# Reshaping a minibinder against a histidine phosphatase family protein

Our target was a histidine phosphatase family protein from a Lentisphaerota bacterium.

Target sequence: MKTLILQRHAKAEKDGDDDLCRPLTPVGLSDAAAQGEALRQLDVYPELILHSNAMRARQTAEIMAVKLELSQGYTIEDAELYNCDSCTLISIIRNLPDDVDSVLIVAHNPAVEIVADTLSLSGLGHFRPSEAAVCTFDISEWRSISQRSCTDNKFIAKSE

Starting minibinder: MKVKVRGKEFDIEIKEITKDYVSVKFKYDDIEAFASVPLKFYLADPEFYVKMYVDLYVKPVLQ

The two are predicted to dock like this:
Amino acid sequence: MKTLILQRHAKAEKDGDDDLCRPLTPVGLSDAAAQGEALRQLDVYPELILHSNAMRARQTAEIMAVKLELSQGYTIEDAELYNCDSCTLISIIRNLPDDVDSVLIVAHNPAVEIVADTLSLSGLGHFRPSEAAVCTFDISEWRSISQRSCTDNKFIAKSE
Amino acid sequence: MKVKVRGKEFDIEIKEITKDYVSVKFKYDDIEAFASVPLKFYLADPEFYVKMYVDLYVKPVLQ
Repeated sequence: MKTLILQRHAKAEKDGDDDLCRPLTPVGLSDAAAQGEALRQLDVYPELILHSNAMRARQTAEIMAVKLELSQGYTIEDAELYNCDSCTLISIIRNLPDDVDSVLIVAHNPAVEIVADTLSLSGLGHFRPSEAAVCTFDISEWRSISQRSCTDNKFIAKSE
Repeated sequence: MKVKVRGKEFDIEIKEITKDYVSVKFKYDDIEAFASVPLKFYLADPEFYVKMYVDLYVKPVLQ
């Protein structure tokens, strides 16, 4: 049984001189914390967090790690996630370590919402900043992941 | 650096300084946690912004 959590990074400040270094807004920080608490209430605790090298994704992952009690040693930055397309995101998922059964990926739209829709039992629709999908699959290897193997999915919408 | 947040004292270790952020490490409930503080904020007032980010990371989410 594998659990995949796909999350769009939380709300970031407006563009400045460099897109890669835009930090989360105070609202974005609060939204990310609320998403972490929502996962905790569902007893969803990832063993590994993968995030893009954008500051907004790094900060989202850092807050999620705090709320989900995951030590920073199990948080991995992957620059291939930065504004990647859906095919790249699927490839990253299929190459996840098979001895890890629960993974949170913090990345960017449109890839996050496309891949969530592709792999889930039903379309999950648009992801707002911070929102996540929790999807479970009856597989033993990440490379076997497919919509047909999906056994449950939950969309974690932010309040209002 | 040491900061006091919500009545607790946190020992802050600077782990990395980049052109974009300062990564600080602190211990929270026996977990190593990292906070990435934007470089321009850190340079403006290091103790204030480190304290602010640690507070936002550790504060309880009220239901």

Every structure and binding outcome I describe was predicted by computation, and none was measured in an assay.

## S36W->substitution: S36->W/Y53->T

The first step, S36->W/Y53->T, ranked far worse than the starting design. S36, on the binder's fourth strand, had made backbone hydrogen bonds with target Q59 and E62, plus another hydrogen bond to E62. Y53, on its second helix, had only grazed target L29 and Q59. The variant had no reliable binding pose. I suspected that tryptophan crowded a close polar contact, although either mutation could have contributed.

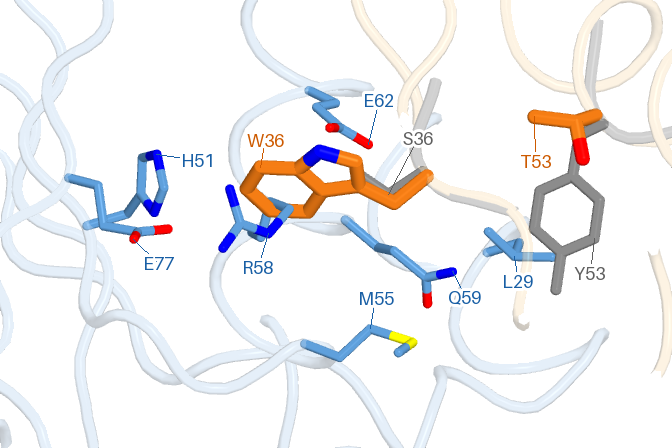
S36->W/Y53->T overlaid on the earlier pose near target L29, Q59 and E62, with old side chains gray, new ones orange and target residues blue. The close-ups each come from a single predicted structure, whose polar contacts are dashed; the description keeps to bonds found in a majority of the models.

## V3->I/S36->F

With V3->I/S36->F, predicted binding was sharply reduced. Binder V3, on the first strand, had no lasting contact with the target, and the variant could not be placed with confidence. Suspicion again fell on position 36, where a ring had replaced a small hydroxyl group.

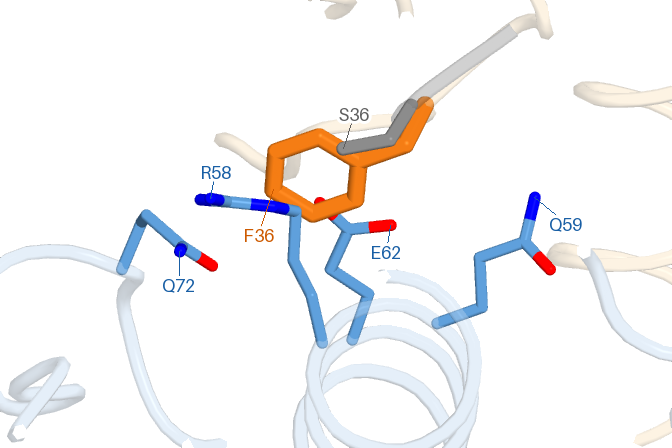
S36->F overlaid on the earlier pose, beside target R58, Q59 and E62.

## Y28->L/S36->T

Y28->L/S36->T ranked better and became the current lead. Binder T36 kept serine's hydrogen bonds and also nestled against target M55 and R58. Threonine retains the hydroxyl while adding a methyl group, which plausibly filled a little spare room. On the third strand, the smaller L28 only brushed target V66, where tyrosine had packed, and binder K19 lost its salt bridge to target D18. The contacts pointed toward threonine, but the gain belonged to the pair.

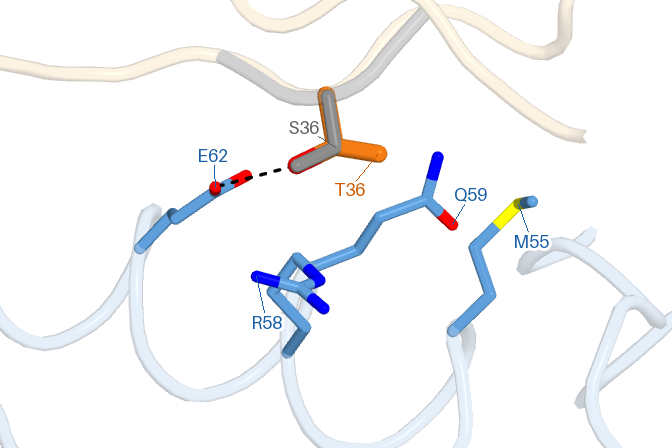
S36->T among target M55, R58, Q59 and E62.

## E32->T/T36->H

E32->T/T36->H was predicted to be severely damaging. Binder E32, on the fourth strand, had bonded through backbone atoms with target S71 and Q72, which threonine could in principle also do. No dependable pose emerged, so I inferred that histidine, although polar, was too large to stand in for T36.

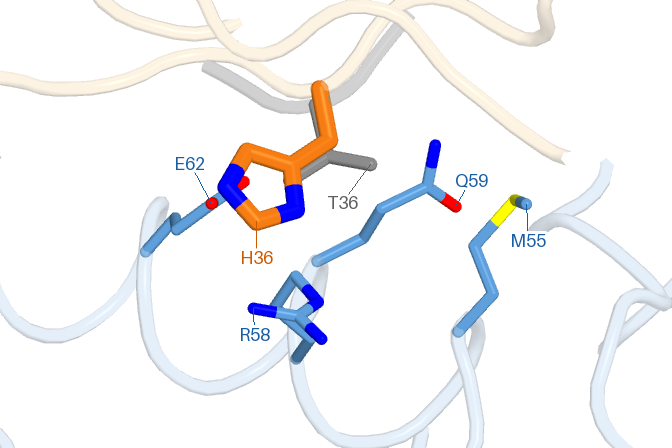
T36->H on the earlier pose, with target M55, R58, Q59 and E62.

## I31->K/T36->F

Predicted affinity was much lower after I31->K/T36->F. Binder I31, also on the fourth strand, had rested against target E69 and S71. You might have expected lysine to suit that glutamate, but alongside a bulky phenylalanine at 36 it produced no convincing complex.

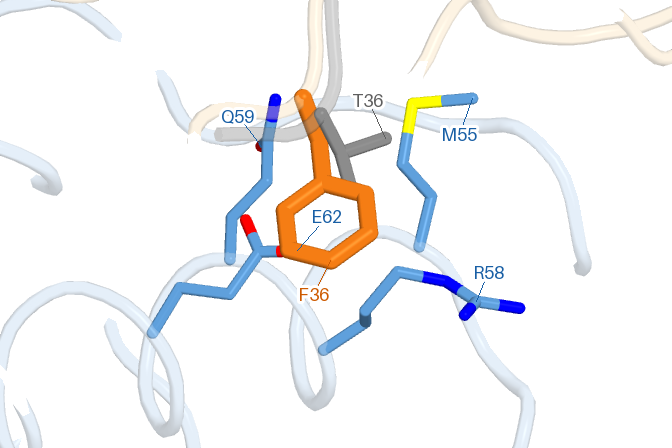
T36->F set into the earlier pose beside target M55, R58, Q59 and E62.

## A44->K/P60->A

The modelled interface improved greatly with A44->K/P60->A, and both mutations entered the current lead. Position 44, in the binder's first helix, had no sustained contact before or after. In the second helix, A60 now packed against target L29, which proline had not done.

The binder also shifted. Its L56 settled onto target P26 and L29, and its Y57 reached that same leucine. In exchange, binder Y21 left target M55, and binder I31 and E32 left target S71. Proline disrupts helices and alanine favors them, so a more regular helix may have allowed the new seating, though neither mutation was tried alone.

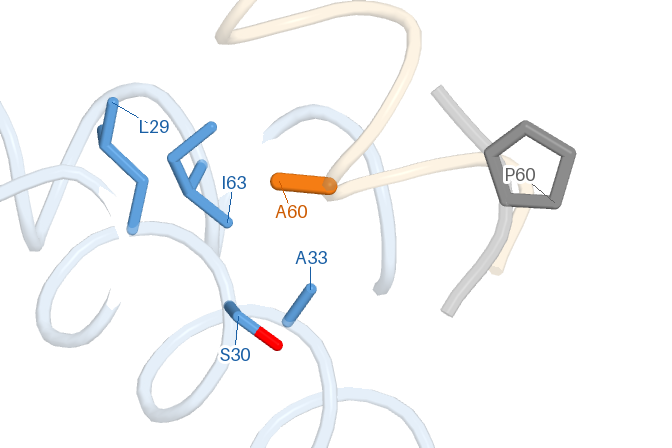
P60->A near target L29, S30, A33 and I63, with the old binder laid onto the new pose.

## K25->M/L56->A

K25->M/L56->A ranked far below the current lead. Binder K25, on the third strand, had made no regular contact, whereas L56 had covered target P26 and L29. The variant had no trustworthy pose, probably because alanine was too short to cover that hydrophobic patch.

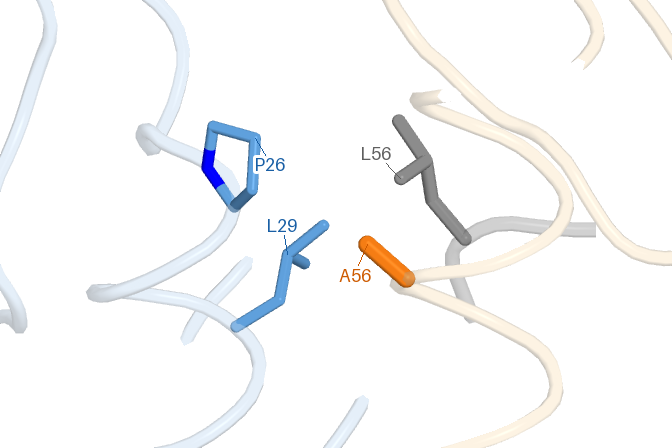
L56->A opposite target P26 and L29.

## E16->L/A60->R

After E16->L/A60->R, predicted binding was heavily reduced. Binder E16, on the second strand, had not engaged the target, while A60 had sat against target L29. With no reliable pose to inspect, my reading was that a long, charged arginine fitted poorly where a methyl group had met leucine.

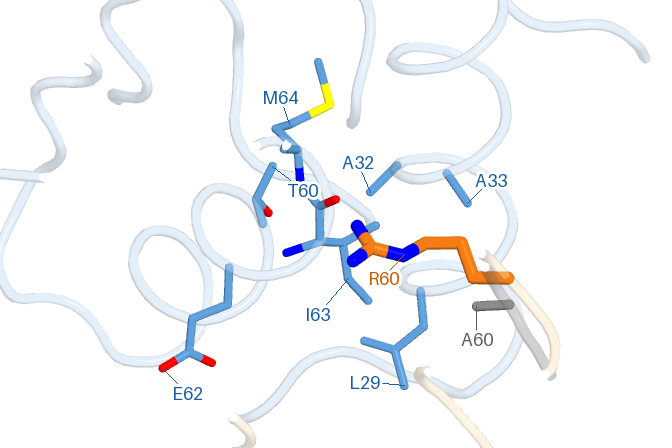
A60->R on the earlier pose, near target L29, A33 and I63.

## F41->Y/V61->I

F41->Y/V61->I left predicted binding essentially unchanged, so the current lead stayed. Y41, in the binder's first helix, gained a hydrogen bond to target E13. In the second helix, I61 kept valine's packing against target I63 and V66 and its backbone hydrogen bond to K67, but no longer packed against that lysine. An extra hydrogen bond did not guarantee a better design.

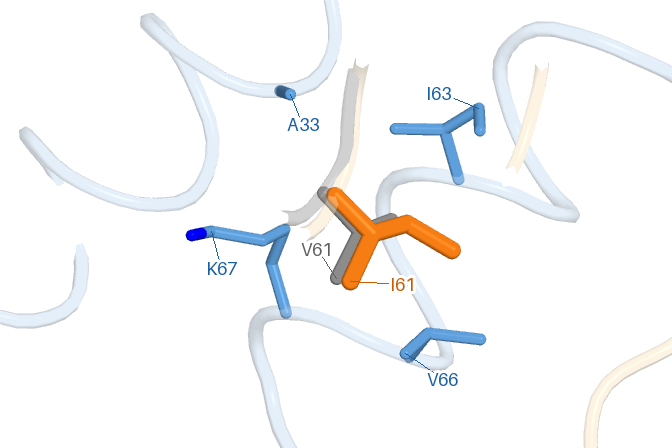
V61->I beside target A33, I63, V66 and K67.

## M52->Y/V61->I

M52->Y/V61->I was predicted to be tolerated, without a gain, and was not kept. I61 behaved as before. Y52, in the same binder helix, skimmed target P26 where methionine had made no steady contact, and binder I31 lost its packing against target E69. Isoleucine thus looked acceptable at 61 in both pairings.

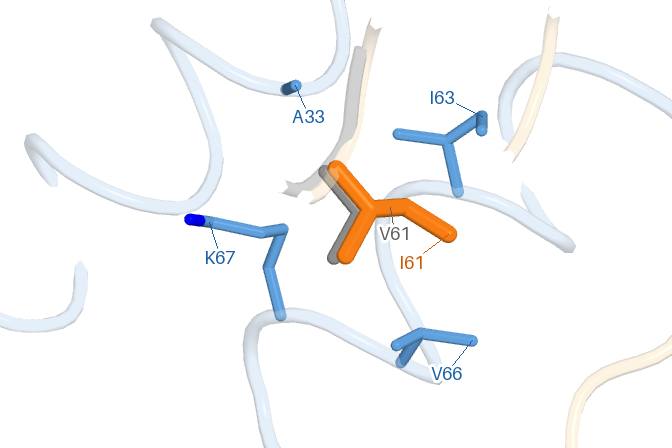
V61->I facing target I63, V66 and K67.

## L28->Q/A35->N

The modelled interface deteriorated badly with L28->Q/A35->N. Binder L28 had lightly touched target V66, and A35, on the fourth strand, had just reached target E62. No credible pose remained. Asparagine might have disturbed the neighboring T36, but such faint contacts did not explain so large a loss.

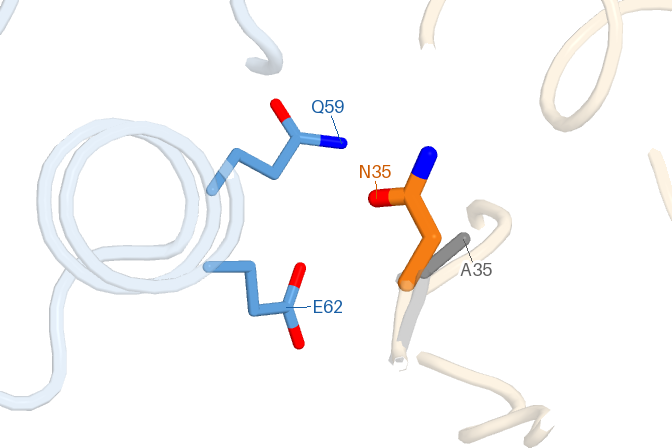
A35->N overlaid on the earlier pose beside target Q59 and E62.

## A35->R/T36->M

A35->R/T36->M ranked far worse. Arginine could in principle have paired with target E62, but no bound arrangement was predicted with confidence. Long side chains had replaced short ones where the binder's strand ran close to the target helix, so crowding and the loss of threonine's hydroxyl were both plausible causes.

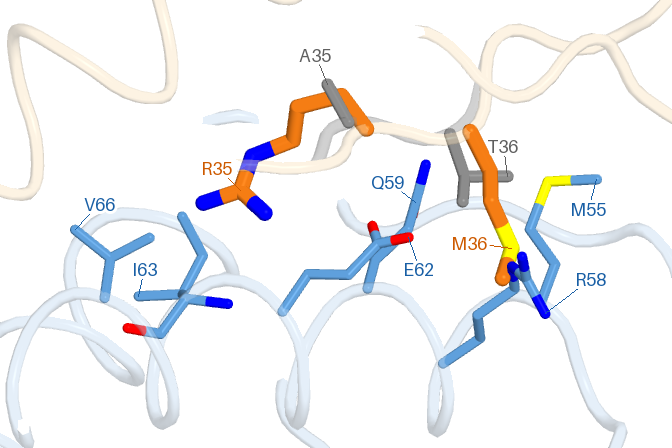
A35->R/T36->M on the earlier pose, near target M55, R58, E62 and V66.

## L28->I/A33->I

Predicted affinity was about the same with L28->I/A33->I, and the current lead stood. On the binder's fourth strand, I33 packed against target V66, which alanine had only grazed, while I28 gave up leucine's light touch there. Binder I31 and V61 also stopped packing against target E69 and K67, respectively. Gains and losses may simply have cancelled.

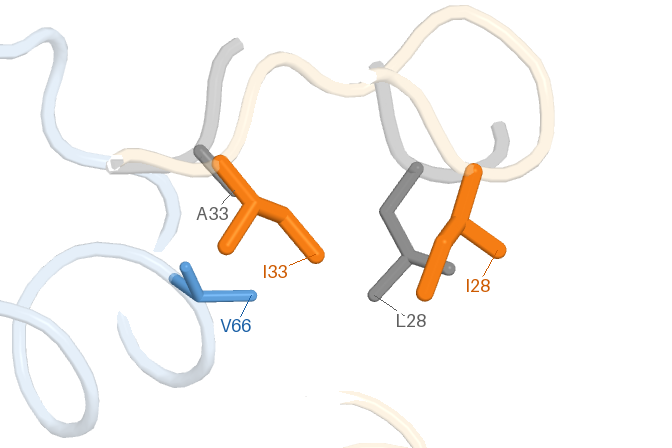
L28->I/A33->I around target V66.

## T36->I/P38->M

T36->I/P38->M was predicted to be highly damaging. Binder P38, further along the fourth strand, had lain against target P23 and M55, and the variant found no dependable pose. Isoleucine is branched like threonine but larger and without a hydroxyl. That suggested branching was not enough at 36, although losing the compact proline could also have been responsible.

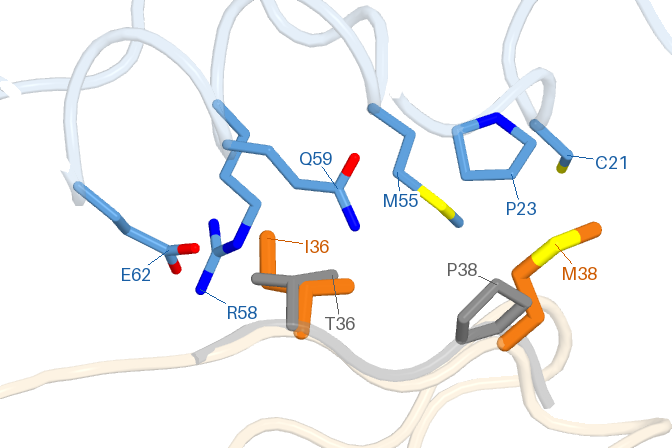
T36->I/P38->M on the earlier pose, with target P23, M55, R58 and E62.

## F10->Y/D29->L

F10->Y/D29->L was predicted to be advantageous, and both mutations joined the current lead. Neither binder position, 10 on the second strand or 29 in a loop, made steady contact before or after. Next door, binder L28 now packed against target V66, while binder V61 lost its packing against target K67. An indirect adjustment of the fold was possible, but the contacts left the gain largely unexplained.

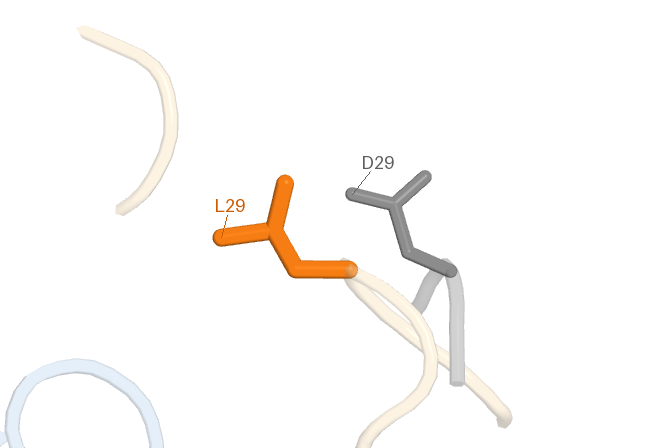
The binder's D29->L, with no target residue near enough to be drawn.

## A33->R/P38->E

With A33->R/P38->E, predicted affinity was far lower. Binder A33 had brushed target V66, and P38 had leaned on target P23 and M55. Both mutations put charge beside nonpolar side chains, which may be why the variant could not be reliably placed.

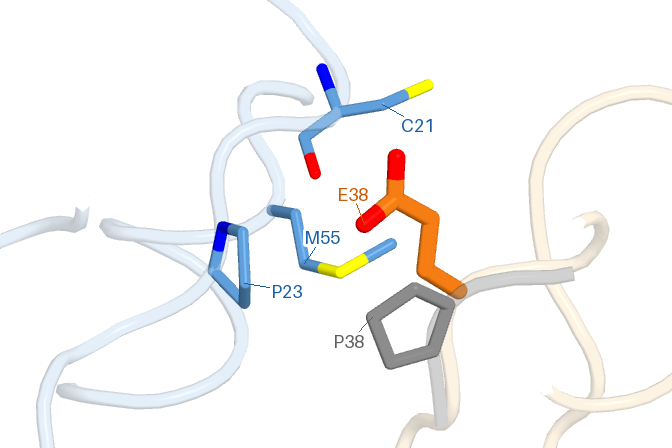
P38->E near target C21, P23 and M55.

## Y21->M/T36->W

Y21->M/T36->W ranked much worse, though here we had a pose to examine. Binder Y21, on the third strand, had packed against and hydrogen-bonded to target R58; methionine lay against target P23 instead. W36 contacted target M55, R58 and Q59 and still hydrogen-bonded to E62, but the backbone bonds with Q59 and E62 were gone.

Binder L28 and P38 also lost their packing against target V66 and P23, respectively. New salt bridges, from binder E16 to target R58 and binder K19 to target D18, did not compensate. Tryptophan may have wedged the strand away, with the missing tyrosine adding to the cost.

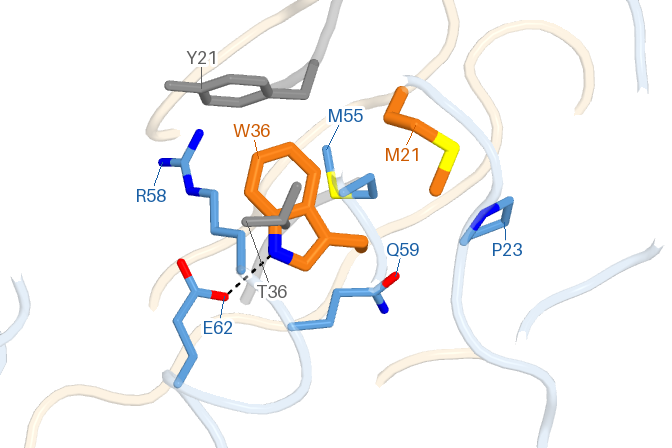
Y21->M/T36->W among target P23, M55, R58, Q59 and E62.

## D20->E/A33->I

D20->E/A33->I ranked about level with the current lead and was not carried forward. In a binder loop, E20 kept aspartate's contact with target C21 while avoiding the like charge of target D18. Binder I33 again packed against target V66, and T36 added packing against target Q59. However, binder L28, I31 and F34 lost packing against target V66, E69 and E62, respectively, perhaps offsetting those gains.

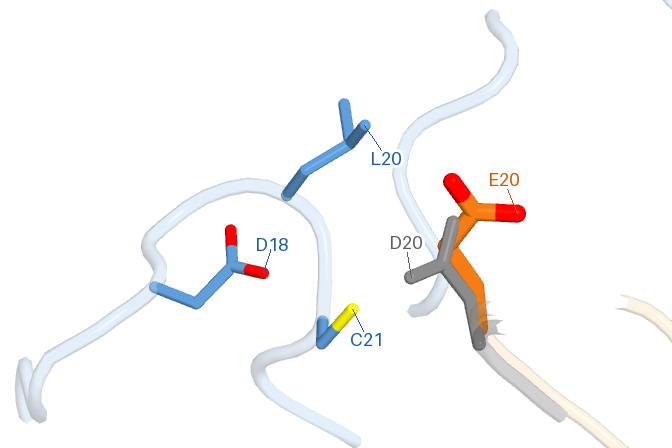
D20->E beside target D18, L20 and C21.

## What this target asked of a binder

The best design overall combined Y28->L/S36->T, A44->K/P60->A and F10->Y/D29->L. It ranked far better than the start, and its interface was predicted with confidence.

Final sequence: MKVKVRGKEYDIEIKEITKDYVSVKFKLLDIEAFATVPLKFYLKDPEFYVKMYVDLYVKAVLQ

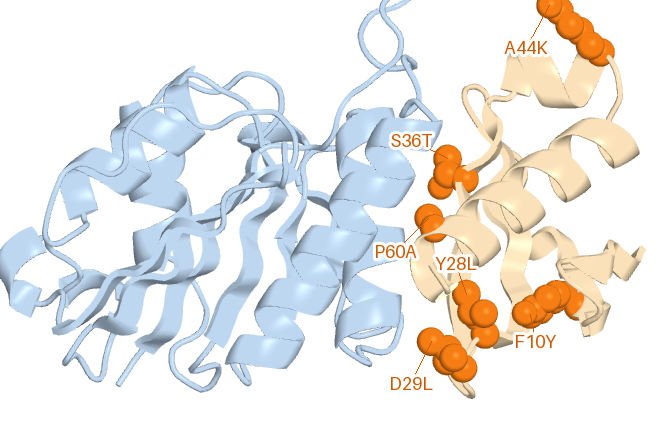
The whole final complex, with the target pale blue, the binder pale orange and side chains changed from the start as orange spheres.

So what should you take away? The predictions favored a binder strand held close to target Q59 and E62, with a small hydroxyl-bearing residue at 36, threonine in the best design. Around it, compact P38 covered target P23 and M55, aromatic F34 met target E62 and Q72, and Y21 offered target R58 both a ring and a hydrogen bond.

Along the binder's second helix, they favored a fitted hydrophobic face: leucine at 56 over target P26 and L29, small alanine at 60 against that leucine, and valine or isoleucine at 61 against target I63 and V66. Binder Y57, never varied, spanned this surface and hydrogen-bonded to target E62.

The predictions disfavored designs with anything larger than threonine at binder position 36, longer polar residues at 35, methionine or glutamate at 38, alanine at 56, or arginine at 33 or 60. Because mutations always came in pairs, each of these preferences remained an inference.